# Shaping a nanobody against an Lrp/AsnC family regulator

The surface this nanobody covers is a helix and the strand beside it, on an Lrp/AsnC family transcriptional regulator from unclassified Candidatus Bathyarchaeota. The helix offers a tryptophan and several charged side chains, while the strand offers backbone groups for hydrogen bonding. All the complexes described here are computer models, and the binding outcomes are predicted from them rather than measured.

Target sequence: MKVSVYILIQTKIGEAWNVAKKVIEMKGVKMAHAVTGIYDVIAYAELDTLEEIKNLITELHTLKGVEKTHTAVSF

Starting nanobody: QVQLQESGGGLVQAGGSLTLSCAVSGLTFDDYIMGWFRQAPGKEREFVAAITWSGARTYYTDSVKGRFTISRDNAKNTVFLQMNSLKPEDTAVYYCAAALAALFYADFSEEEFDYWGQGTQVTVSS

The predicted pose of the binder on its target:
């Protein structure tokens, strides 16, 4: 059974589009949209384990232009 | 003016192979996820395969897994579909399609894809 997670990403100005493009290629990611508002990219992923969630978050922070992430596990 | 132009279709015997190509112009190719869809006579158009902007991830409908391979050459603005072990049920018009990577859902609905080619016929005889 996969765990559904939403990831709210703040990026440096002008980086939202490039971050979304890279995030959609990460394991388990089903959506990554550049958006307006407090956050700049919203991603949705389906992952099997807590370790995979940790790996995704770690990989996100390696991306150029990612400043801050918040993760919400979906019920 | 965006253009997607498929080529490589034709008649082939069951068990044979074909390679489809789609030449793309009028857009920034590496901002787009590329896909292949097909429509058999009397049926709805269905998803076949998709590939992300860099080529790092690929997706296939179950009926073609292990037989079809999608690839892209960003230097030539071209996406390919290698079709091996072809079956009569693969007979269809094949369409190339493009969707913005930064706005994409991995559900592969037709509504995700903004630009479409005219289609190329693939006919697999028994």
């Amino acid at each position: 059974m996969k765990v559904s997670v939403y990831i709210l990403i703040q990026t440096k100005i002008g980086e939202a589009w490039n971050v979304a493009k890279k995030v959609i290629e990460m394991k388990g990611v089903k959506m990554a949209h550049a958006v307006t508002g407090i956050y700049d990219v919203i991603a949705y992923a389906e992952l099997d384990t807590l370790e995979e969630i940790k790996n995704l978050i770690t990989e996100l922070h390696t991306l150029k232009g990612v400043e801050k992430t918040h993760t919400a596990v979906s019920f | 003016q965006v253009q997607l132009q498929e080529s490589g279709g034709g008649l082939v015997q069951a068990g044979g192979s074909l390679t489809l190509s789609c030449a793309v112009s009028g857009l920034t190719f590496d901002d787009y996820i590329m896909g292949w869809f097909r429509q058999a006579p009397g049926k709805e158009r269905e998803f076949v395969a998709a590939i992300t902007w860099s080529g790092a991830r690929t997706y296939y409908t179950d009926s073609v897994k292990g037989r079809f391979t999608i690839s892209r050459d960003n230097a030539k603005n071209t996406v390919f579909l290698q079709m091996n072990s072809l079956k009569p049920e693969d007979t269809a018009v094949y369409y190339c399609a493009a969707a913005l990577a930064a706005l994409f859902y991995a559900d592969f609905s037709e509504e995700e894809f903004d630009y479409w080619g005219q289609g190329t016929q693939v006919t697999v005889s028994s």

The site includes target W17, A20, K21, K22, I24 and E25 on the helix, V29 in a loop, and K30, M31, A32, H33 and A34 on the strand. The nanobody reaches it with its binding loops, CDR1, CDR2 and CDR3.

Numbering is sequential along each chain, with no antibody scheme, and residues belong to the nanobody unless marked as the target's. Each step mutates the baseline, the best design so far, and is compared with it.

## CDR3 along the strand

Step 1. Y105 rests against target M31 and H33. What does Y105->L do?

Result: The mutant is predicted to bind worse, and its position on the target is uncertain. Leucine may fit this patch less well than the tyrosine ring. The starting design remains the baseline.

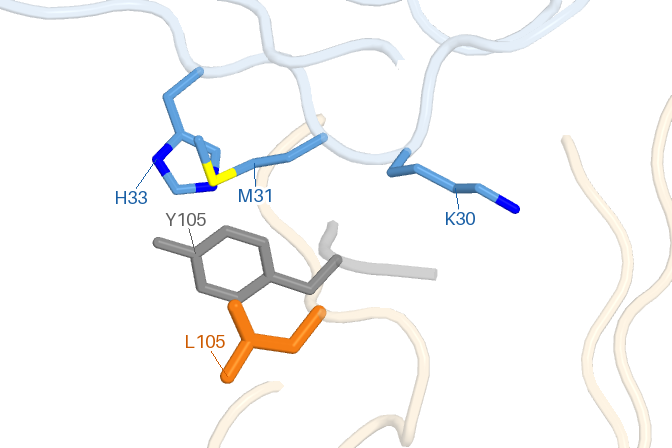
Y105->L beside target K30, M31 and H33, with the old side chain gray, the new one orange and target residues blue. These views use one predicted model apiece and draw its polar contacts as dashes; the text goes by what most predictions agree on, which may be fewer bonds.

Step 2. A56 in CDR2 grazes target E25. In CDR3, the L103 backbone hydrogen-bonds to target H33, Y105 lies on target M31 and H33, and A106 touches target K30 and pairs with its backbone. How do A56->K, L103->Y, Y105->E and A106->L fare together?

Result: The set is predicted to be advantageous and becomes the baseline. K56 now lies against target E25, Y103 against target H33, and E105 against target M31. L106 keeps the alanine's contacts and also reaches target I24. Elsewhere, F104 gains a backbone hydrogen bond with target A32, while W53 loses its bond to target E25.

Fuller pairing with the strand, added hydrophobic contact and a lysine near a glutamate could all help, but no single mutation can take the credit.

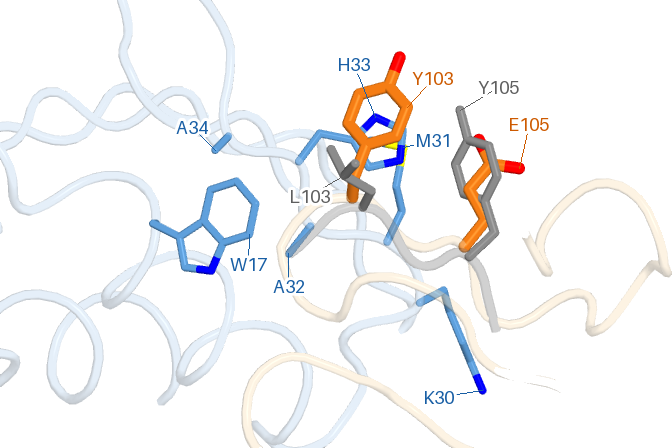
L103->Y and Y105->E with target W17 and the strand from K30 to A34.

Step 3. F104 pairs with target A32, backbone to backbone. What happens with the larger ring of F104->W?

Result: This is a far poorer predicted binder, with no reliable placement, so F104 stays. Tryptophan has the same backbone groups, which suggests that its bulk disturbs how the loop sits.

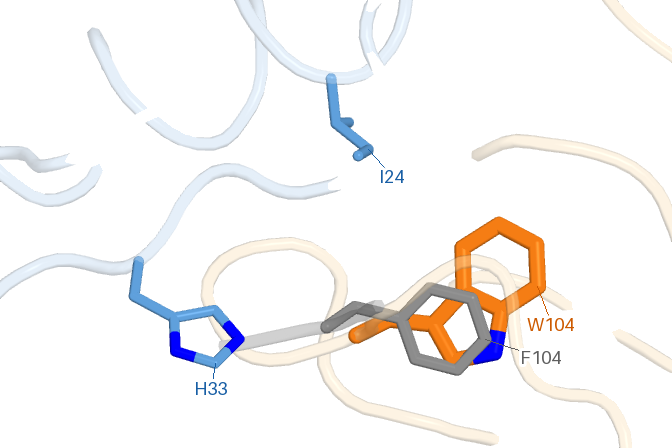
F104->W with target I24 and H33.

Step 4. A101 brushes target A20, K21, I24 and A32. Y103 contacts target H33, E105 target M31, and L106 target I24 and K30. What comes of A101->P, Y103->H, E105->Q and L106->Q?

Result: The combination is predicted to be very damaging and is dropped. The model finds no convincing bound arrangement. Proline may constrain the loop, and glutamine may suit target I24 less well than leucine, though these effects cannot be separated.

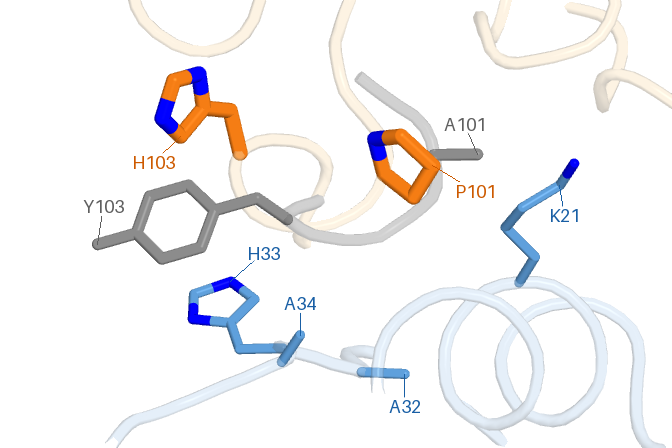
A101->P and Y103->H, laid onto the baseline pose, near target K21, A32, H33 and A34.

Step 5. L100 and A102 lean on target W17, and A102 pairs with the backbone of target A34. E105 meets target M31, and L106 target I24 and K30. What about L100->D, A102->G, E105->Y and L106->A?

Result: The variant is predicted to bind worse, and the baseline holds. Its pose is unresolved. One plausible cost is the loss of nonpolar surface facing target W17 and I24.

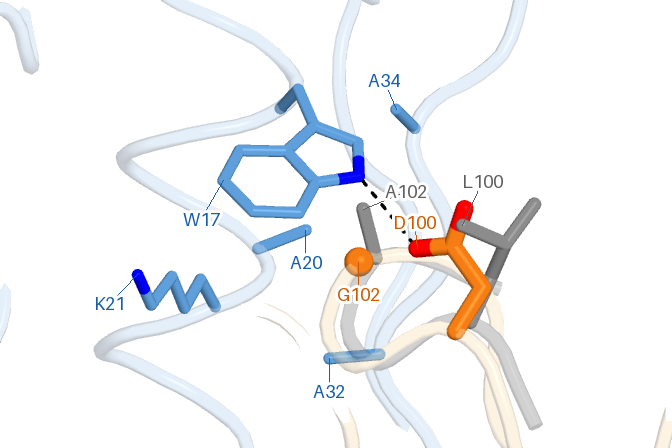
A102->G and L100->D near target W17, A20, K21, A32 and A34.

## CDR2 and CDR1 on the helix

Step 6. R57 in CDR2 lies against target E25. How does the shorter, neutral side chain of R57->N compare?

Result: It gives a better predicted binder and is carried forward. N57 hydrogen-bonds to the backbone of target E25, and Y103 picks up contact with target A34. Arginine looks like a natural partner for glutamate, but this position seems better served by a short amide that can bond to the main chain.

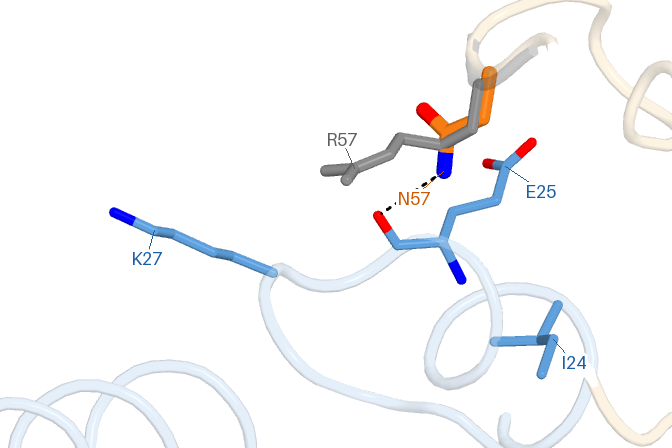
R57->N with target I24, E25 and K27.

Step 7. D31 in CDR1 forms a salt bridge with target K21. In CDR2, T52 hydrogen-bonds to target E25, which G55 only skims. W53 lies across target K21 and E25 and bonds to that lysine's backbone. What follows from D31->Y, T52->Y, W53->D and G55->N?

Result: Predicted binding is far worse, and none of the mutations is kept. There is no trustworthy pose to inspect, but replacing partners of both target K21 and E25 probably undermines the hold on the helix.

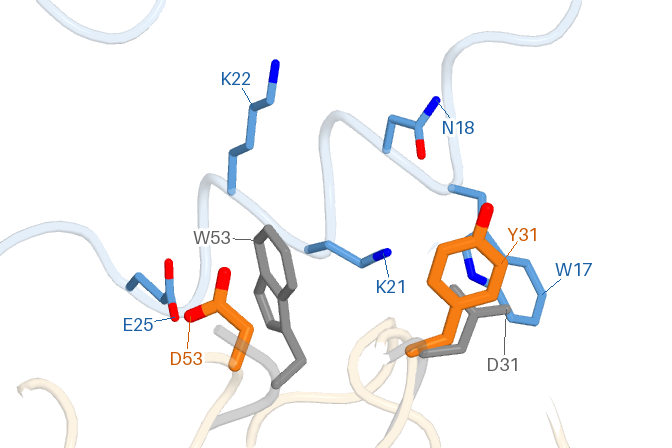
W53->D and D31->Y, laid onto the baseline pose, near target W17, K21, K22 and E25.

Step 8. D31 pairs its negative charge with target K21. What does D31->R do alone?

Result: The mutation is predicted to be highly damaging, so D31 stays. The nanobody can no longer be placed with confidence. The likely reason is that an attraction to the lysine becomes a repulsion.

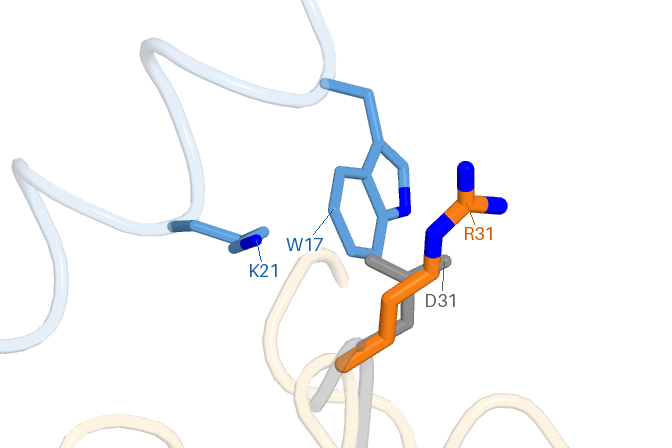
D31->R with target W17 and K21.

## Around CDR1 and CDR3

Step 9. The D30 backbone hydrogen-bonds to target K21. Y103 contacts target W17, H33 and A34, E105 target M31, and L106 target I24 and K30. How does the design respond to D30->S, Y103->A, E105->Y and L106->A?

Result: It becomes a much poorer predicted binder with an uncertain pose, and the set is discarded. Tyrosine at 105 and alanine at 106 restore starting residues, while alanine at 103 removes a broad ring. Lost packing along the strand is a reasonable guess.

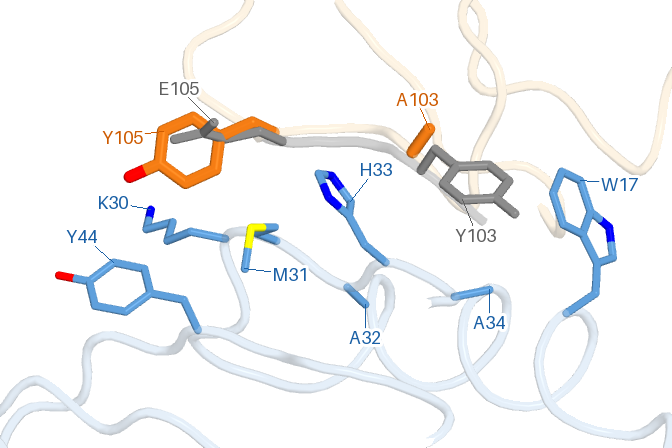
Y103->A and E105->Y with target W17, K30 to A34, and Y44.

Step 10. E112, farther along CDR3, has no lasting contact with the target. What is the effect of E112->Q?

Result: The mutant is predicted to bind far better and becomes the baseline. Q112 makes no steady contact either, so the contacts do not explain the gain. Removing a negative charge might alter the loop's preferred shape or its electrostatics.

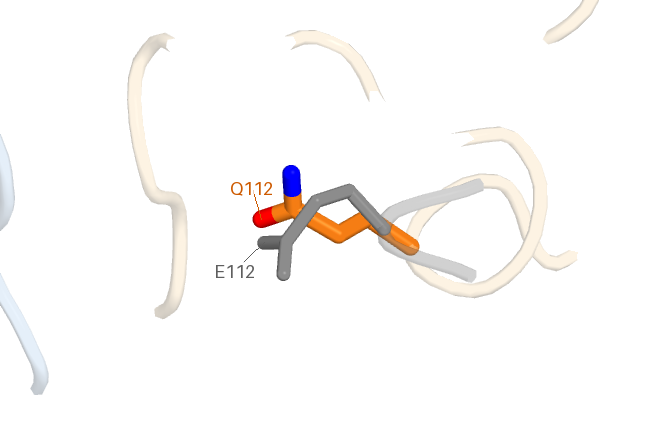
E112->Q, with no target residue close enough to be drawn.

Step 11. D30 and W53 both hydrogen-bond with target K21, W53 and, lightly, G55 touch target E25, and L106 sits against target I24 and K30. Where do D30->Y, W53->D, G55->R and L106->Q lead?

Result: Together they are predicted to be severely damaging, leaving the baseline unchanged. No dependable pose emerges. Losing large hydrophobic side chains from both CDR2 and CDR3 may be responsible, although the other mutations could contribute.

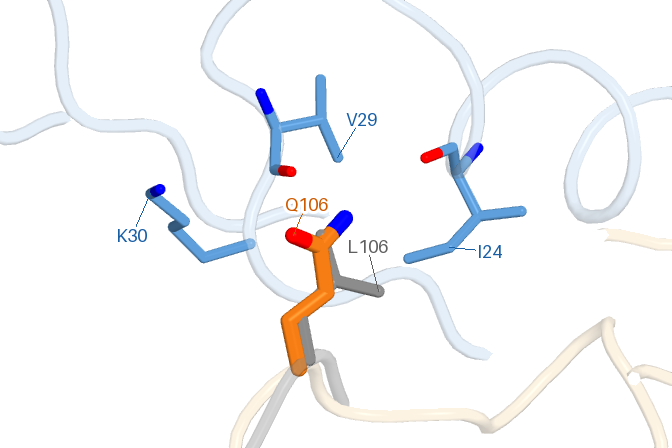
L106->Q, laid onto the baseline pose, beside target I24, V29 and K30.

## The neighborhood of target E25

Step 12. W53 spans target K21 and E25 and hydrogen-bonds to the lysine's backbone. What does W53->K bring?

Result: The design is predicted to bind far worse, with no clear docking position, and W53 is retained. Lysine could in principle pair with target E25, but it also brings positive charge near target K21. It probably cannot replace the flat ring that covers both.

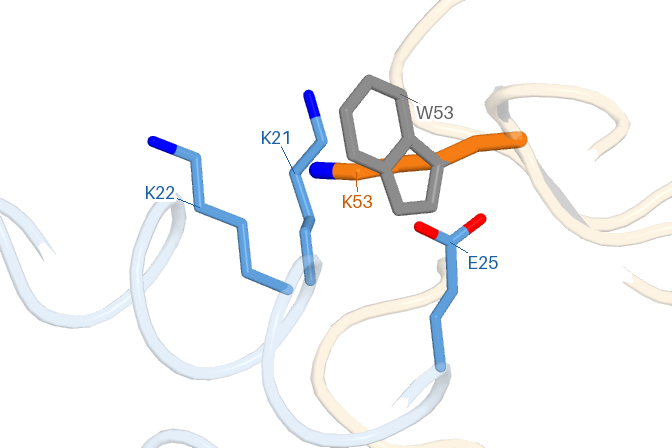
W53->K, laid onto the baseline pose, with target K21, K22 and E25.

Step 13. S54 hydrogen-bonds to target E25. How does S54->K fare?

Result: This is a far poorer predicted binder whose placement is unclear, so S54 stays. A small hydroxyl seems to meet the glutamate at a distance that a long lysine cannot easily match, despite its complementary charge.

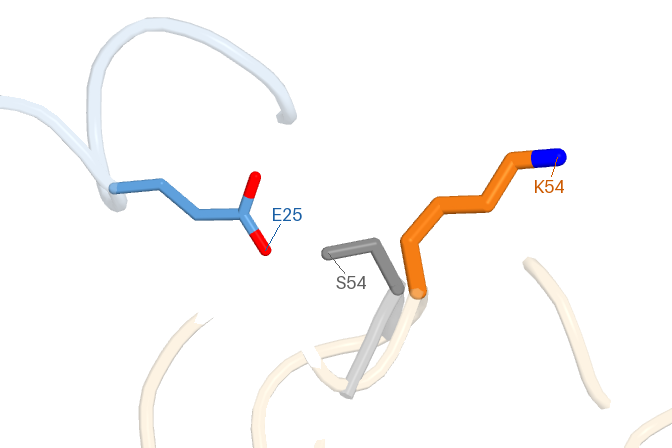
S54->K beside target E25.

Step 14. T52 hydrogen-bonds to target E25, while A102, F104 and L106 pair with the backbones of target A34, A32 and K30, respectively. What happens with T52->I, A102->G, F104->L and L106->V?

Result: The group is predicted to be strongly damaging and is set aside. The model does not settle on a pose. Isoleucine lacks threonine's hydroxyl, and the CDR3 mutations may loosen the strand pairing, so either loop could be the cause.

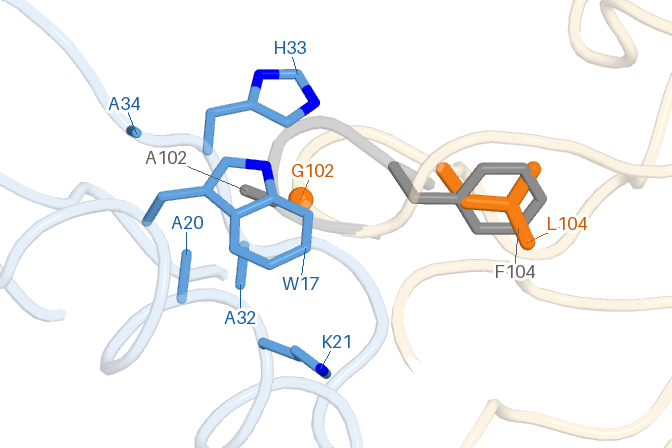
A102->G and F104->L near target W17, A20, K21 and A32 to A34.

Step 15. N57 touches target E25 and hydrogen-bonds to its backbone. What does N57->I change?

Result: Predicted binding is worse, and N57 is kept. I57 still rests against target E25, but the hydrogen bond is gone and K56 loses its contact with that residue. Since asparagine outperforms both arginine and isoleucine, its bond to the backbone is probably what matters.

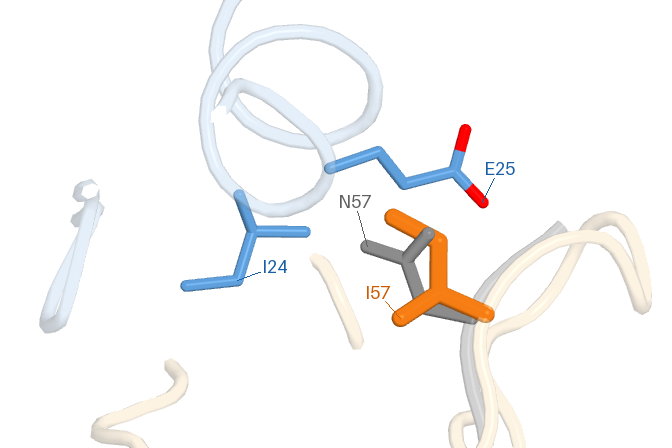
N57->I with target I24 and E25.

## The helix face at target W17 and K21

Step 16. D31 forms a salt bridge with target K21, T52 bonds to target E25, L100 leans on target W17, and L106 meets target I24 and K30. How do D31->S, T52->V, L100->F and L106->G perform?

Result: The variant is predicted to bind much worse and is not carried forward. Its bound geometry is uncertain. A charge, a hydroxyl and a hydrophobic side chain vanish together, and any of these losses could matter. The effect of phenylalanine alone remains unknown.

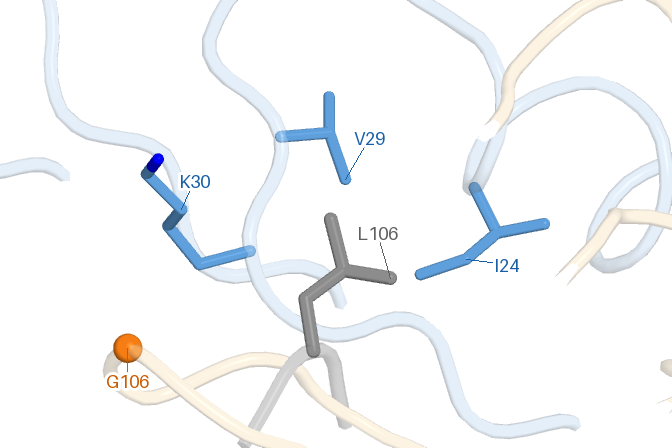
L106->G, laid onto the baseline pose, near target I24, V29 and K30.

Step 17. A102 sits against target W17 and pairs with the backbone of target A34. What comes of the slightly larger side chain in A102->T?

Result: The mutation is predicted to be very damaging, so A102 stays. Yet T102 keeps both interactions and adds contact with target A20 and K21, while D31 gains a hydrogen bond to target W17. These contacts do not account for the loss. A branched, polar side chain may crowd a space better suited to a methyl group.

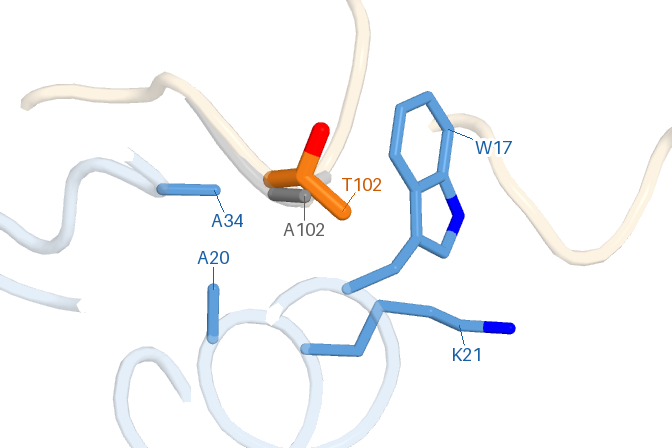
A102->T among target W17, A20, K21 and A34.

Step 18. W53 covers target K21 and E25 and bonds to the helix backbone. What does W53->D do on its own?

Result: It gives a far poorer predicted binder, and the baseline stands. D53 forms a salt bridge with target K21 but sits close to the like charge of target E25. With both lysine and aspartate faring badly here, the simplest inference is that the tryptophan's broad contact and hydrogen bond are worth more than either charge.

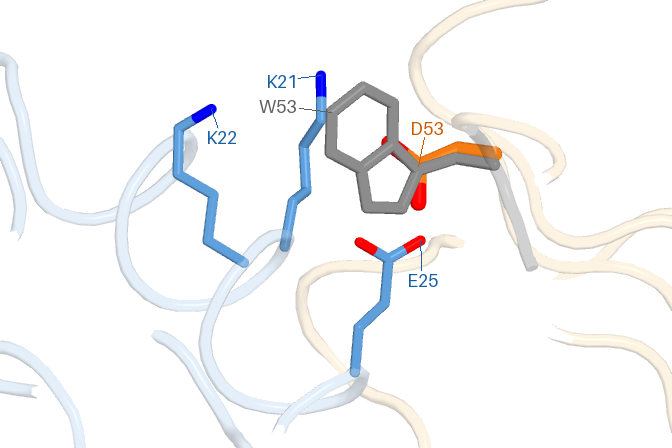
W53->D with target K21, K22 and E25.

## The whole interface

The best design is the one from step 10, carrying A56->K, R57->N, L103->Y, Y105->E, A106->L and E112->Q. It is predicted to bind far better than the starting nanobody, and its interface is modeled with confidence.

Final sequence: QVQLQESGGGLVQAGGSLTLSCAVSGLTFDDYIMGWFRQAPGKEREFVAAITWSGKNTYYTDSVKGRFTISRDNAKNTVFLQMNSLKPEDTAVYYCAAALAAYFELDFSEEQFDYWGQGTQVTVSS

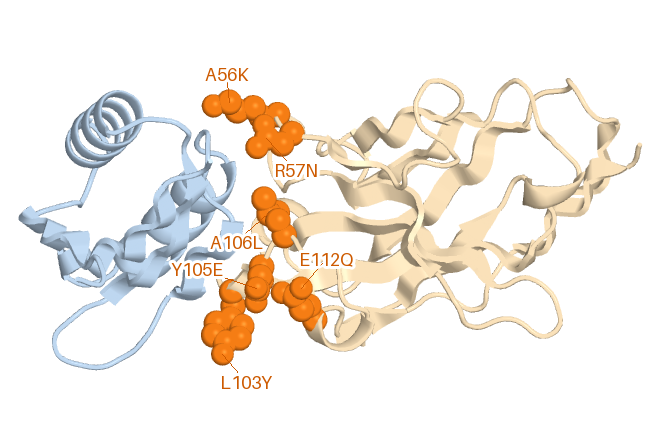
The whole final complex, with the target pale blue, the nanobody pale orange and the side chains that differ from the start as orange spheres.

On the helix, the predictions favor an acidic residue at 31 facing target K21 and a tryptophan at 53 spanning target K21 and E25. Around target E25 they favor the short hydrogen-bonding side chains of T52, S54 and N57. L100 and a small A102 supply nonpolar contact with target W17.

Along the strand, they favor a CDR3 whose backbone at 102, 104 and 106 pairs with target A34, A32 and K30. Y103 against target H33 and L106 against target I24 belong to the preferred arrangement, though they are supported only as a group with K56 and E105. Away from the contact surface, neutral glutamine at 112 is strongly preferred to glutamate.

The predictions argue against extra bulk at 102 or 104, a positive charge at 31 or 54, either charge in place of W53, and a purely hydrophobic side chain at 57. On this charged surface, they reward side chains of fitting size and well-placed hydrogen bonds more consistently than added charge.